# Nanobody replacements against an HTH luxR-type domain-containing protein

Target, an HTH luxR-type domain-containing protein from the PVC group: MKQRVLLQVGESSDGEVPPDLTLLSNRELEVFQLIGRGRQTREIADSLNLSVKTIETYRGNIKAKLKLDTSTDLICRAVRWAVEQGLQ

Starting nanobody, numbered sequentially along the chain: EVQLVESGGGLVQAGESLRLSCAASGSISDALQLGWYRQPPGKQREGVAAIDIFGDLIYAESVKGRFAISKANAKNTVYLQMNSLRPEDTAVYYCKVIHRRRIYWGQGTQVTVSS

Backbone model:
Amino acid sequence: MKQRVLLQVGESSDGEVPPDLTLLSNRELEVFQLIGRGRQTREIADSLNLSVKTIETYRGNIKAKLKLDTSTDLICRAVRWAVEQGLQ
Amino acid sequence: EVQLVESGGGLVQAGESLRLSCAASGSISDALQLGWYRQPPGKQREGVAAIDIFGDLIYAESVKGRFAISKANAKNTVYLQMNSLRPEDTAVYYCKVIHRRRIYWGQGTQVTVSS
Repeated sequence: MKQRVLLQVGESSDGEVPPDLTLLSNRELEVFQLIGRGRQTREIADSLNLSVKTIETYRGNIKAKLKLDTSTDLICRAVRWAVEQGLQ
Repeated sequence: EVQLVESGGGLVQAGESLRLSCAASGSISDALQLGWYRQPPGKQREGVAAIDIFGDLIYAESVKGRFAISKANAKNTVYLQMNSLRPEDTAVYYCKVIHRRRIYWGQGTQVTVSS
């Protein structure tokens, strides 16, 4: 298992989030982060004081912008970003 | 653009405490993430502690129970209280802020813990 691909995350220079994530709105990126922390849609909705339907809309928009086909793909990408940040 | 300046590092004995501060040049109240990272001598930078947009606190397992992250939005400042310090906590400590899809880093502050 090769777990060292992500070791240089957070070098000492400013920058942007990964290029694909720059396509997300601020709110979409917030939702995306919570998905990467393992929060379910209902939990995210409660945290943001929004409806479940609104969170499902954000999830759909994120998948479209990141060209992801399934909810599993979305979760995997979000988890990858959390791991890249070095705090999981 | 946000600039971050860490302070509070220094040389201490094992078992002692330090409090790090990170002053931001702009508001941090809506930051996606606020965090502290460290780079031990000869090692890669690793995460220490973070606060997400909802105030949830995240800690590396090696520092749980010893370190505490906090923030003061009115002062645009993030803190790291480091208690029960050990020689392996020796590192350059960096503040990180993620705000609106941008990642900002401080220049770092040295923490050295002697046995």

All structures and binding effects described here were predicted, and none was measured.

Step 1. D56E lengthened the binder's Asp56, a CDR2 residue that formed a salt bridge with target Arg39. Benchmarked against the parent sequence, the variant ranked about equally for predicted binding and was not kept. Glu56 preserved that bridge, although binder Asp52 lost its own to target Arg37. Either acid seemed able to serve Arg39.

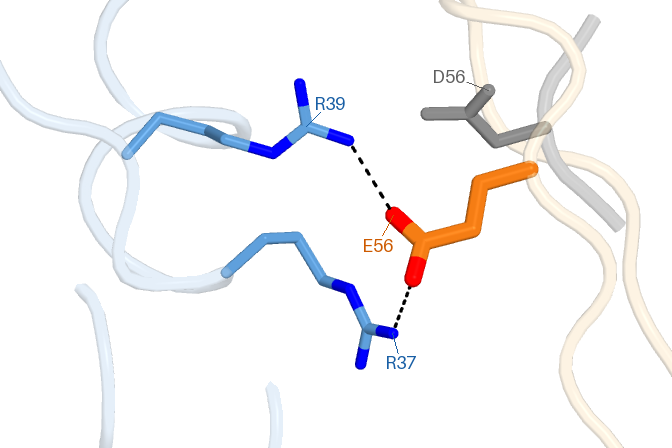
D56E beside target Arg37 and Arg39, with the old side chain gray, the new one orange and target residues blue. In every panel, a dashed line is a polar contact in that particular model; some don't hold up in repeat predictions, and the text doesn't count them.

Step 2. R100Q/I103K changed two CDR3 residues. Arg100 rested against target Asn26, while Ile103 lay on target Glu16 and Val17 and shared a backbone hydrogen bond with Gly15. Binding was expected to be far weaker than the parent sequence's. No reliable pose emerged, so neither replacement could be singled out, though lysine may be a poor neighbor for the nonpolar Val17.

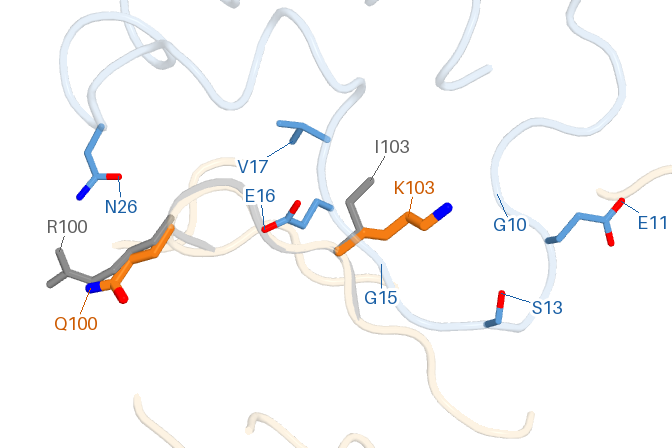
R100Q/I103K laid onto the earlier pose, near target Gly15, Glu16, Val17 and Asn26.

Step 3. F54W enlarged the CDR2 ring that sat against target Leu34, Ser47 and Leu48. Under this replacement, predicted affinity hardly moved, and Phe54 stayed. Trp54 kept only the Leu34 contact, and binder Leu32 no longer met target Trp81. The larger ring apparently offered no net advantage.

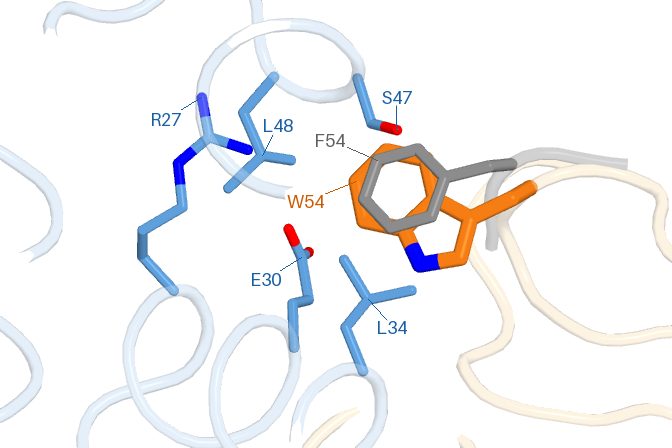
F54W among target Glu30, Leu34, Ser47 and Leu48.

Step 4. D52L/R101G replaced CDR2 Asp52, which paired with target Arg37, and CDR3 Arg101. The latter lay against target Val17, Thr22 and Leu29 and hydrogen-bonded to Asn26 and the backbones of Val17 and Leu24. With both replacements present, the binder's hold was predicted to loosen greatly. The variant could not be placed with confidence. Losing the long Arg101 side chain was a plausible cause, but this step did not separate the two changes.

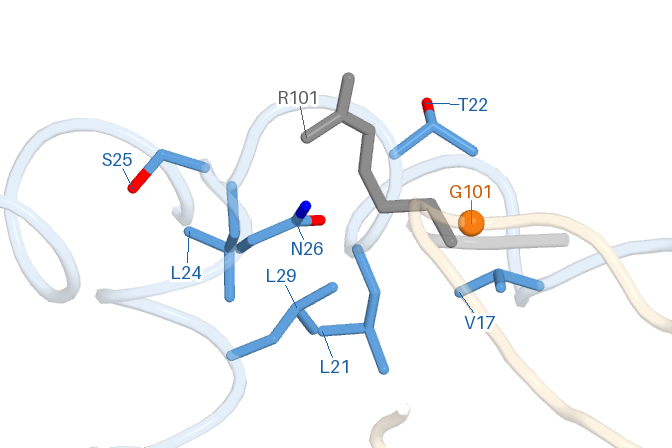
R101G with target Val17, Thr22, Leu24, Asn26 and Leu29.

Step 5. I98V shortened a CDR3 residue that only grazed target Val17, Trp81 and Gln85. Computationally, the binder carrying it bound unfavorably compared with the parent sequence. Its pose was uncertain, and such marginal contacts did not explain the loss. Ile98 may have helped support the shape of the loop.

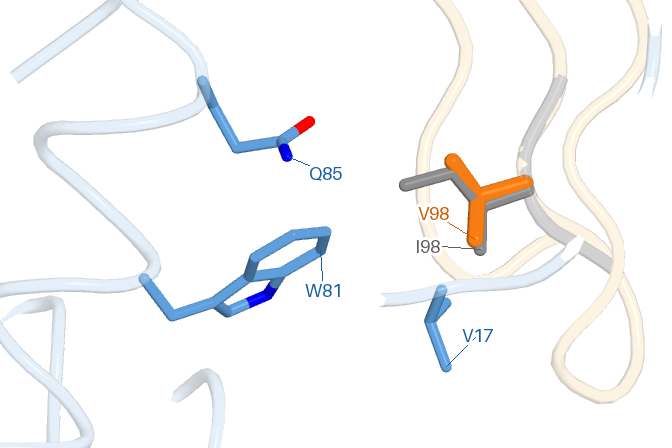
I98V near target Val17, Trp81 and Gln85.

Step 6. D52T/R101E put threonine in place of the binder's partner for target Arg37 and reversed the charge of the CDR3 residue that reached target Thr22, Leu24 and Asn26. Set against the parent sequence, the variant ranked far lower for predicted binding. It gave no dependable pose. Glutamate cannot donate a side-chain hydrogen bond to a backbone carbonyl as arginine can, which may have mattered at Leu24, although Thr52 could also have contributed.

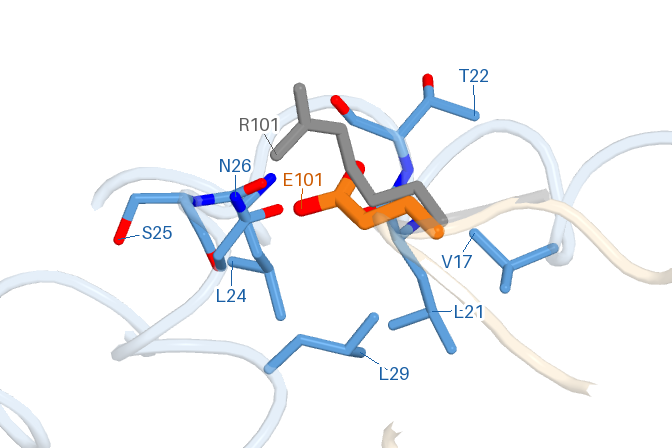
R101E laid onto the earlier pose, with target Val17, Thr22, Leu24 and Asn26.

Step 7. R102L/I103T altered the CDR3 stretch running along a target loop, where Arg102 contacted target Glu16 and Ile103 engaged Gly15, Glu16 and Val17. For this variant, expected binding was much weaker than the parent sequence's. No bound arrangement could be trusted. As in step 2, a more polar residue at 103 accompanied a large loss, but neither step isolated it.

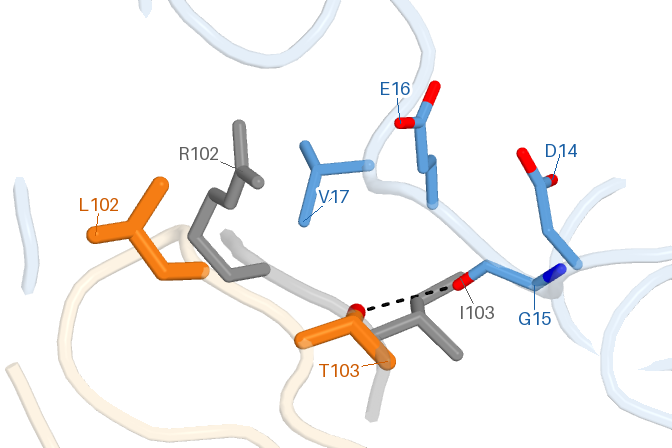
R102L/I103T alongside target Asp14, Gly15, Glu16 and Val17.

Step 8. R101K exchanged one basic residue for another at the CDR3 position touching target Val17, Thr22, Leu24, Asn26 and Leu29. Under R101K, predicted affinity moved upward, and the variant became the parent sequence. Lys101 retained the packing and the bonds to Val17 and Leu24, and traded the Asn26 hydrogen bond for one to the Thr22 backbone. Its compact amino group probably fitted the backbone carbonyls there better than arginine's broad tip.

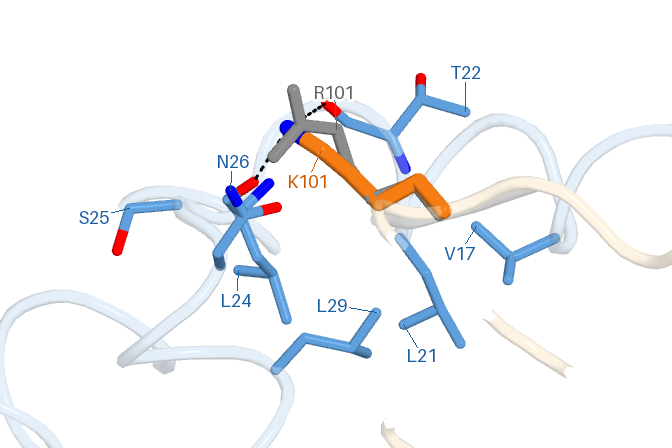
R101K among target Val17, Thr22, Leu24, Asn26 and Leu29.

Step 9. D56K reversed the charge of the CDR2 residue bridged to target Arg39. With Lys56 present, the modelled hold on the target loosened. The lysine placed a positive charge near Arg39. Binder Asp52 took over the salt bridge, and binder Gln33 and Trp105 gained hydrogen bonds to target Arg37 and Ser13 respectively, but these apparently did not offset the repulsion.

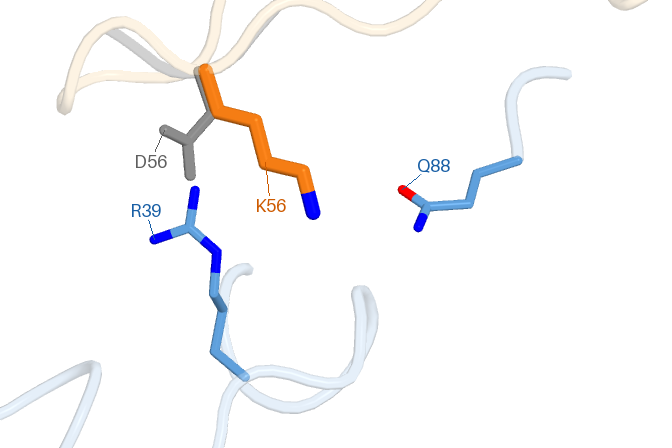
D56K with target Arg39 and Gln88.

Step 10. R102T replaced a CDR3 arginine that by now only brushed target Gly15 and Glu16. In the computation, this binder bound less favorably than the parent sequence. Thr102 was just as peripheral, so direct contacts did not account for the result. A positive charge near the acidic target loop may have helped from a distance.

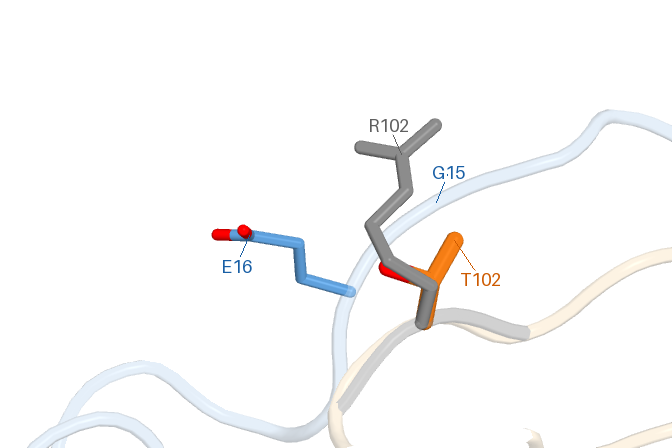
R102T next to target Gly15 and Glu16.

Step 11. R100T put a short, branched residue at the CDR3 position that leaned on target Asn26. Benchmarked against the parent sequence, the variant ranked lower for predicted binding. Thr100 made only slight contact with Asn26, suggesting that it gave up packing without supplying another interaction.

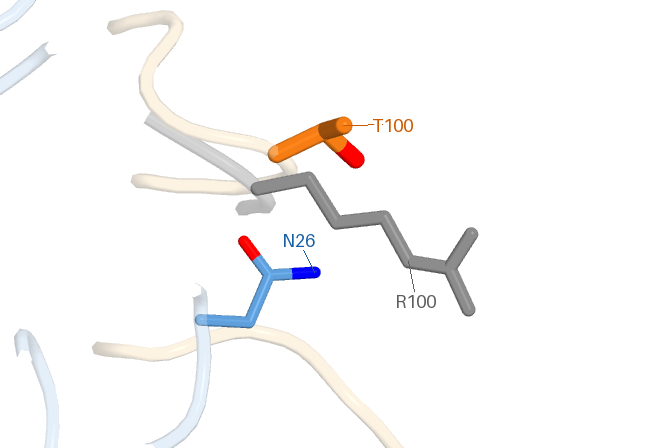
R100T beside target Asn26.

Step 12. D52L made CDR2 position 52 nonpolar. In the current parent sequence, Asp52 no longer bridged to target Arg37 and only skimmed target Gln33 and Leu34. Binding was expected to be far stronger, and the replacement was carried forward. Leu52 packed against target Gln33, which also gained a hydrogen bond from the binder's own Gln33. Binder Ala50 and Phe54 picked up contacts with target Leu87 and Glu30 respectively. Exchanging a poorly paired charge for a hydrophobic group probably let the surfaces settle together. This also pointed to R101G as the likelier cause of the loss in step 4.

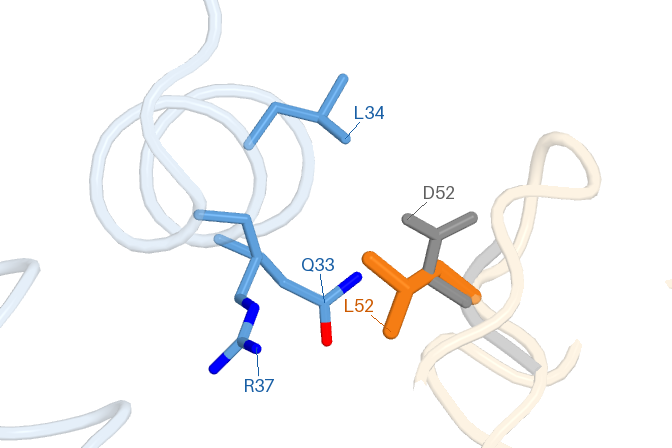
D52L with target Gln33, Leu34 and Arg37.

Step 13. Q33L removed the amide of binder Gln33 in CDR1, which hydrogen-bonded to target Gln33 and Gln85. Under this replacement, computed affinity moved downward. Leu33 made only glancing contact with those residues and target Leu87. The site seemed to need a hydrogen-bonding partner more than a nonpolar group of similar size.

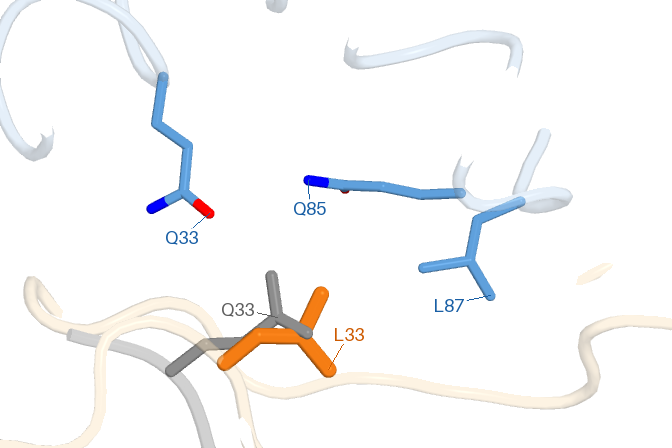
Q33L facing target Gln33, Gln85 and Leu87.

Step 14. R100Q neutralized CDR3 Arg100, which in this parent sequence scarcely reached target Asn26. With Gln100 present, the binder's hold was predicted to stay about the same, and the replacement was not kept. Its contact with Asn26 was equally faint. The positive charge seemed dispensable, making I103K the stronger suspect in step 2, although the background differed.

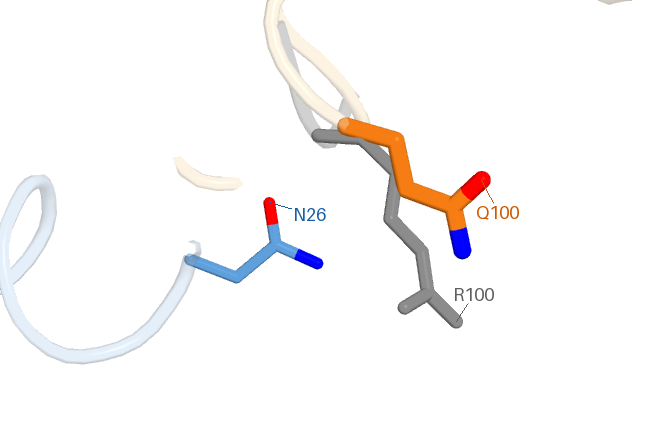
R100Q near target Asn26.

Step 15. L32V/Y104V shrank two side chains. Leu32 in CDR1 nestled among target Leu29, Glu30, Gln33 and Trp81, with a backbone hydrogen bond to that Gln33, while Tyr104 in CDR3 lay on target Asp14. Computationally, the variant bound far less favorably than the parent sequence. Val104 still met Asp14, but Val32 kept only Leu29. Binder Leu52 and Ile53 gained contacts, while links to target Gln85, Leu87 and Leu48 were lost. The pattern suggested that valine underfilled the Leu32 site, though neither replacement was tested alone.

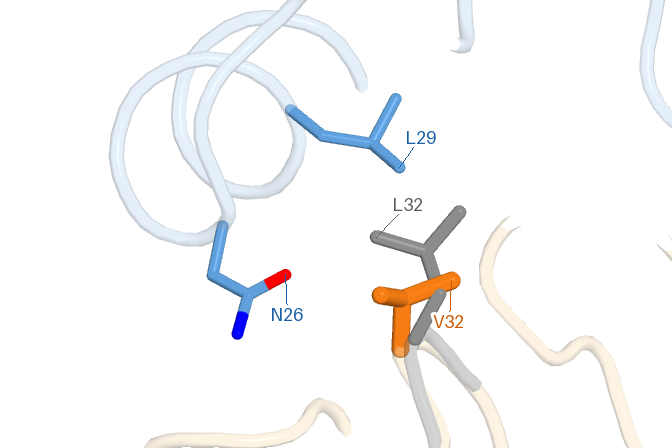
L32V near target Asn26 and Leu29, with the old binder laid onto the new pose.

Step 16. I58Y/R102N replaced CDR2 Ile58, which rested on target Arg37, and CDR3 Arg102, which here lay against target Glu16. Compared with the parent sequence, the variant ranked far lower for predicted binding. The pose shifted, with Tyr58 on target Leu87 and Asn102 hardly reaching Gly15 and Glu16. Binder Gln33, Tyr37 and Gly47 lost interactions with target Gln33, Leu87 and Gly86 respectively. The bulky ring, the lost charge or both may have been responsible.

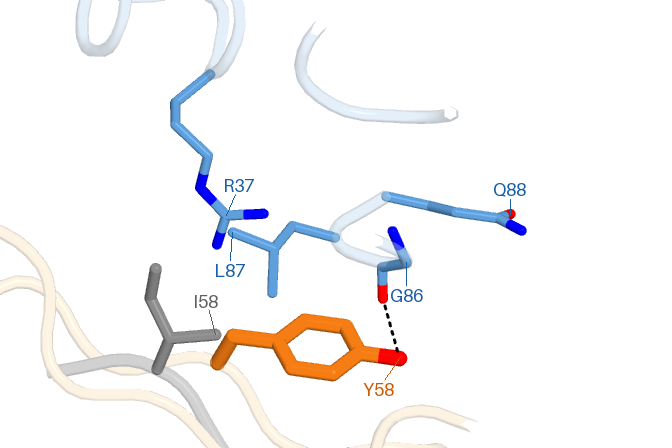
I58Y with target Arg37, Gly86, Leu87 and Gln88.

Step 17. L52I/R100D moved the branch point of CDR2 Leu52, which packed against target Gln33, and reversed the charge of CDR3 Arg100, which only grazed target Asn26. Binding was expected to be stronger than the parent sequence's, and both replacements were kept. Ile52 maintained the Gln33 contact, and Asp100 formed a hydrogen bond to Asn26. That bond was a plausible source of the gain, but a better fit of isoleucine could not be excluded.

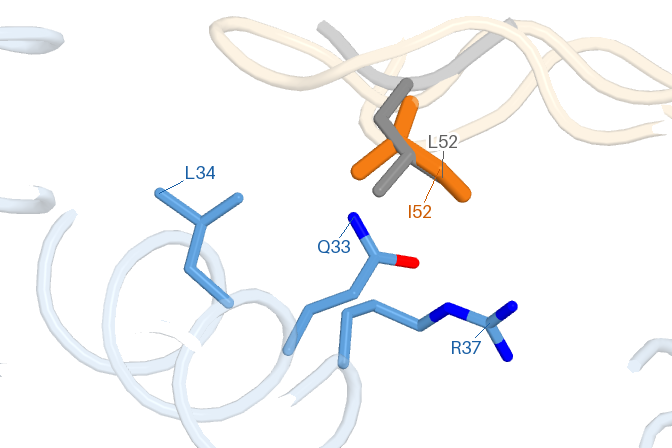
L52I beside target Gln33, Leu34 and Arg37.

The best design overall carried D52I/R100D/R101K relative to the start. It ranked far higher for predicted binding, and its interface was modelled with confidence.

Final sequence: EVQLVESGGGLVQAGESLRLSCAASGSISDALQLGWYRQPPGKQREGVAAIIIFGDLIYAESVKGRFAISKANAKNTVYLQMNSLRPEDTAVYYCKVIHDKRIYWGQGTQVTVSS

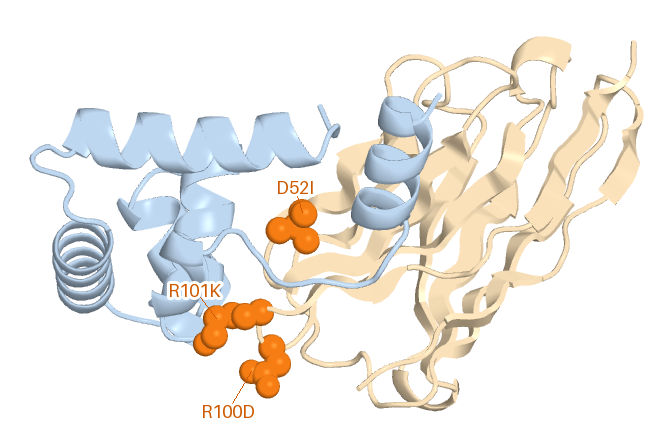
The final complex, with the target pale blue, the binder pale orange and the side chains changed by D52I/R100D/R101K as orange spheres.

Against this target's helices, the predictions favored a hydrophobic patch with specific polar partners. Binder Leu32 sat among target Leu29, Glu30, Gln33 and Trp81, leucine or isoleucine at 52 met target Gln33, and position 54 accepted either aromatic ring tried. Binder Gln33 supplied hydrogen bonds to target Gln33 and Gln85, an acid at 56 paired with target Arg39, and framework Tyr37 and Gly47 held target Gln85 to Leu87.

In CDR3, the predictions favored lysine at 101 for the target backbone around Leu24, with Ile98, Arg102 and probably Ile103 retained along the target loop from Asp14 to Val17. Position 100 tolerated glutamine and, alongside Ile52, took an aspartate that bonded to target Asn26. The predictions argued against leucine at 33, a positive charge at 56, valine at 98 and threonine at 100 or 102. On the weaker evidence of paired replacements, they also disfavored a smaller residue at 32, a bulky ring at 58, glycine or an acid at 101, and polar residues at 103.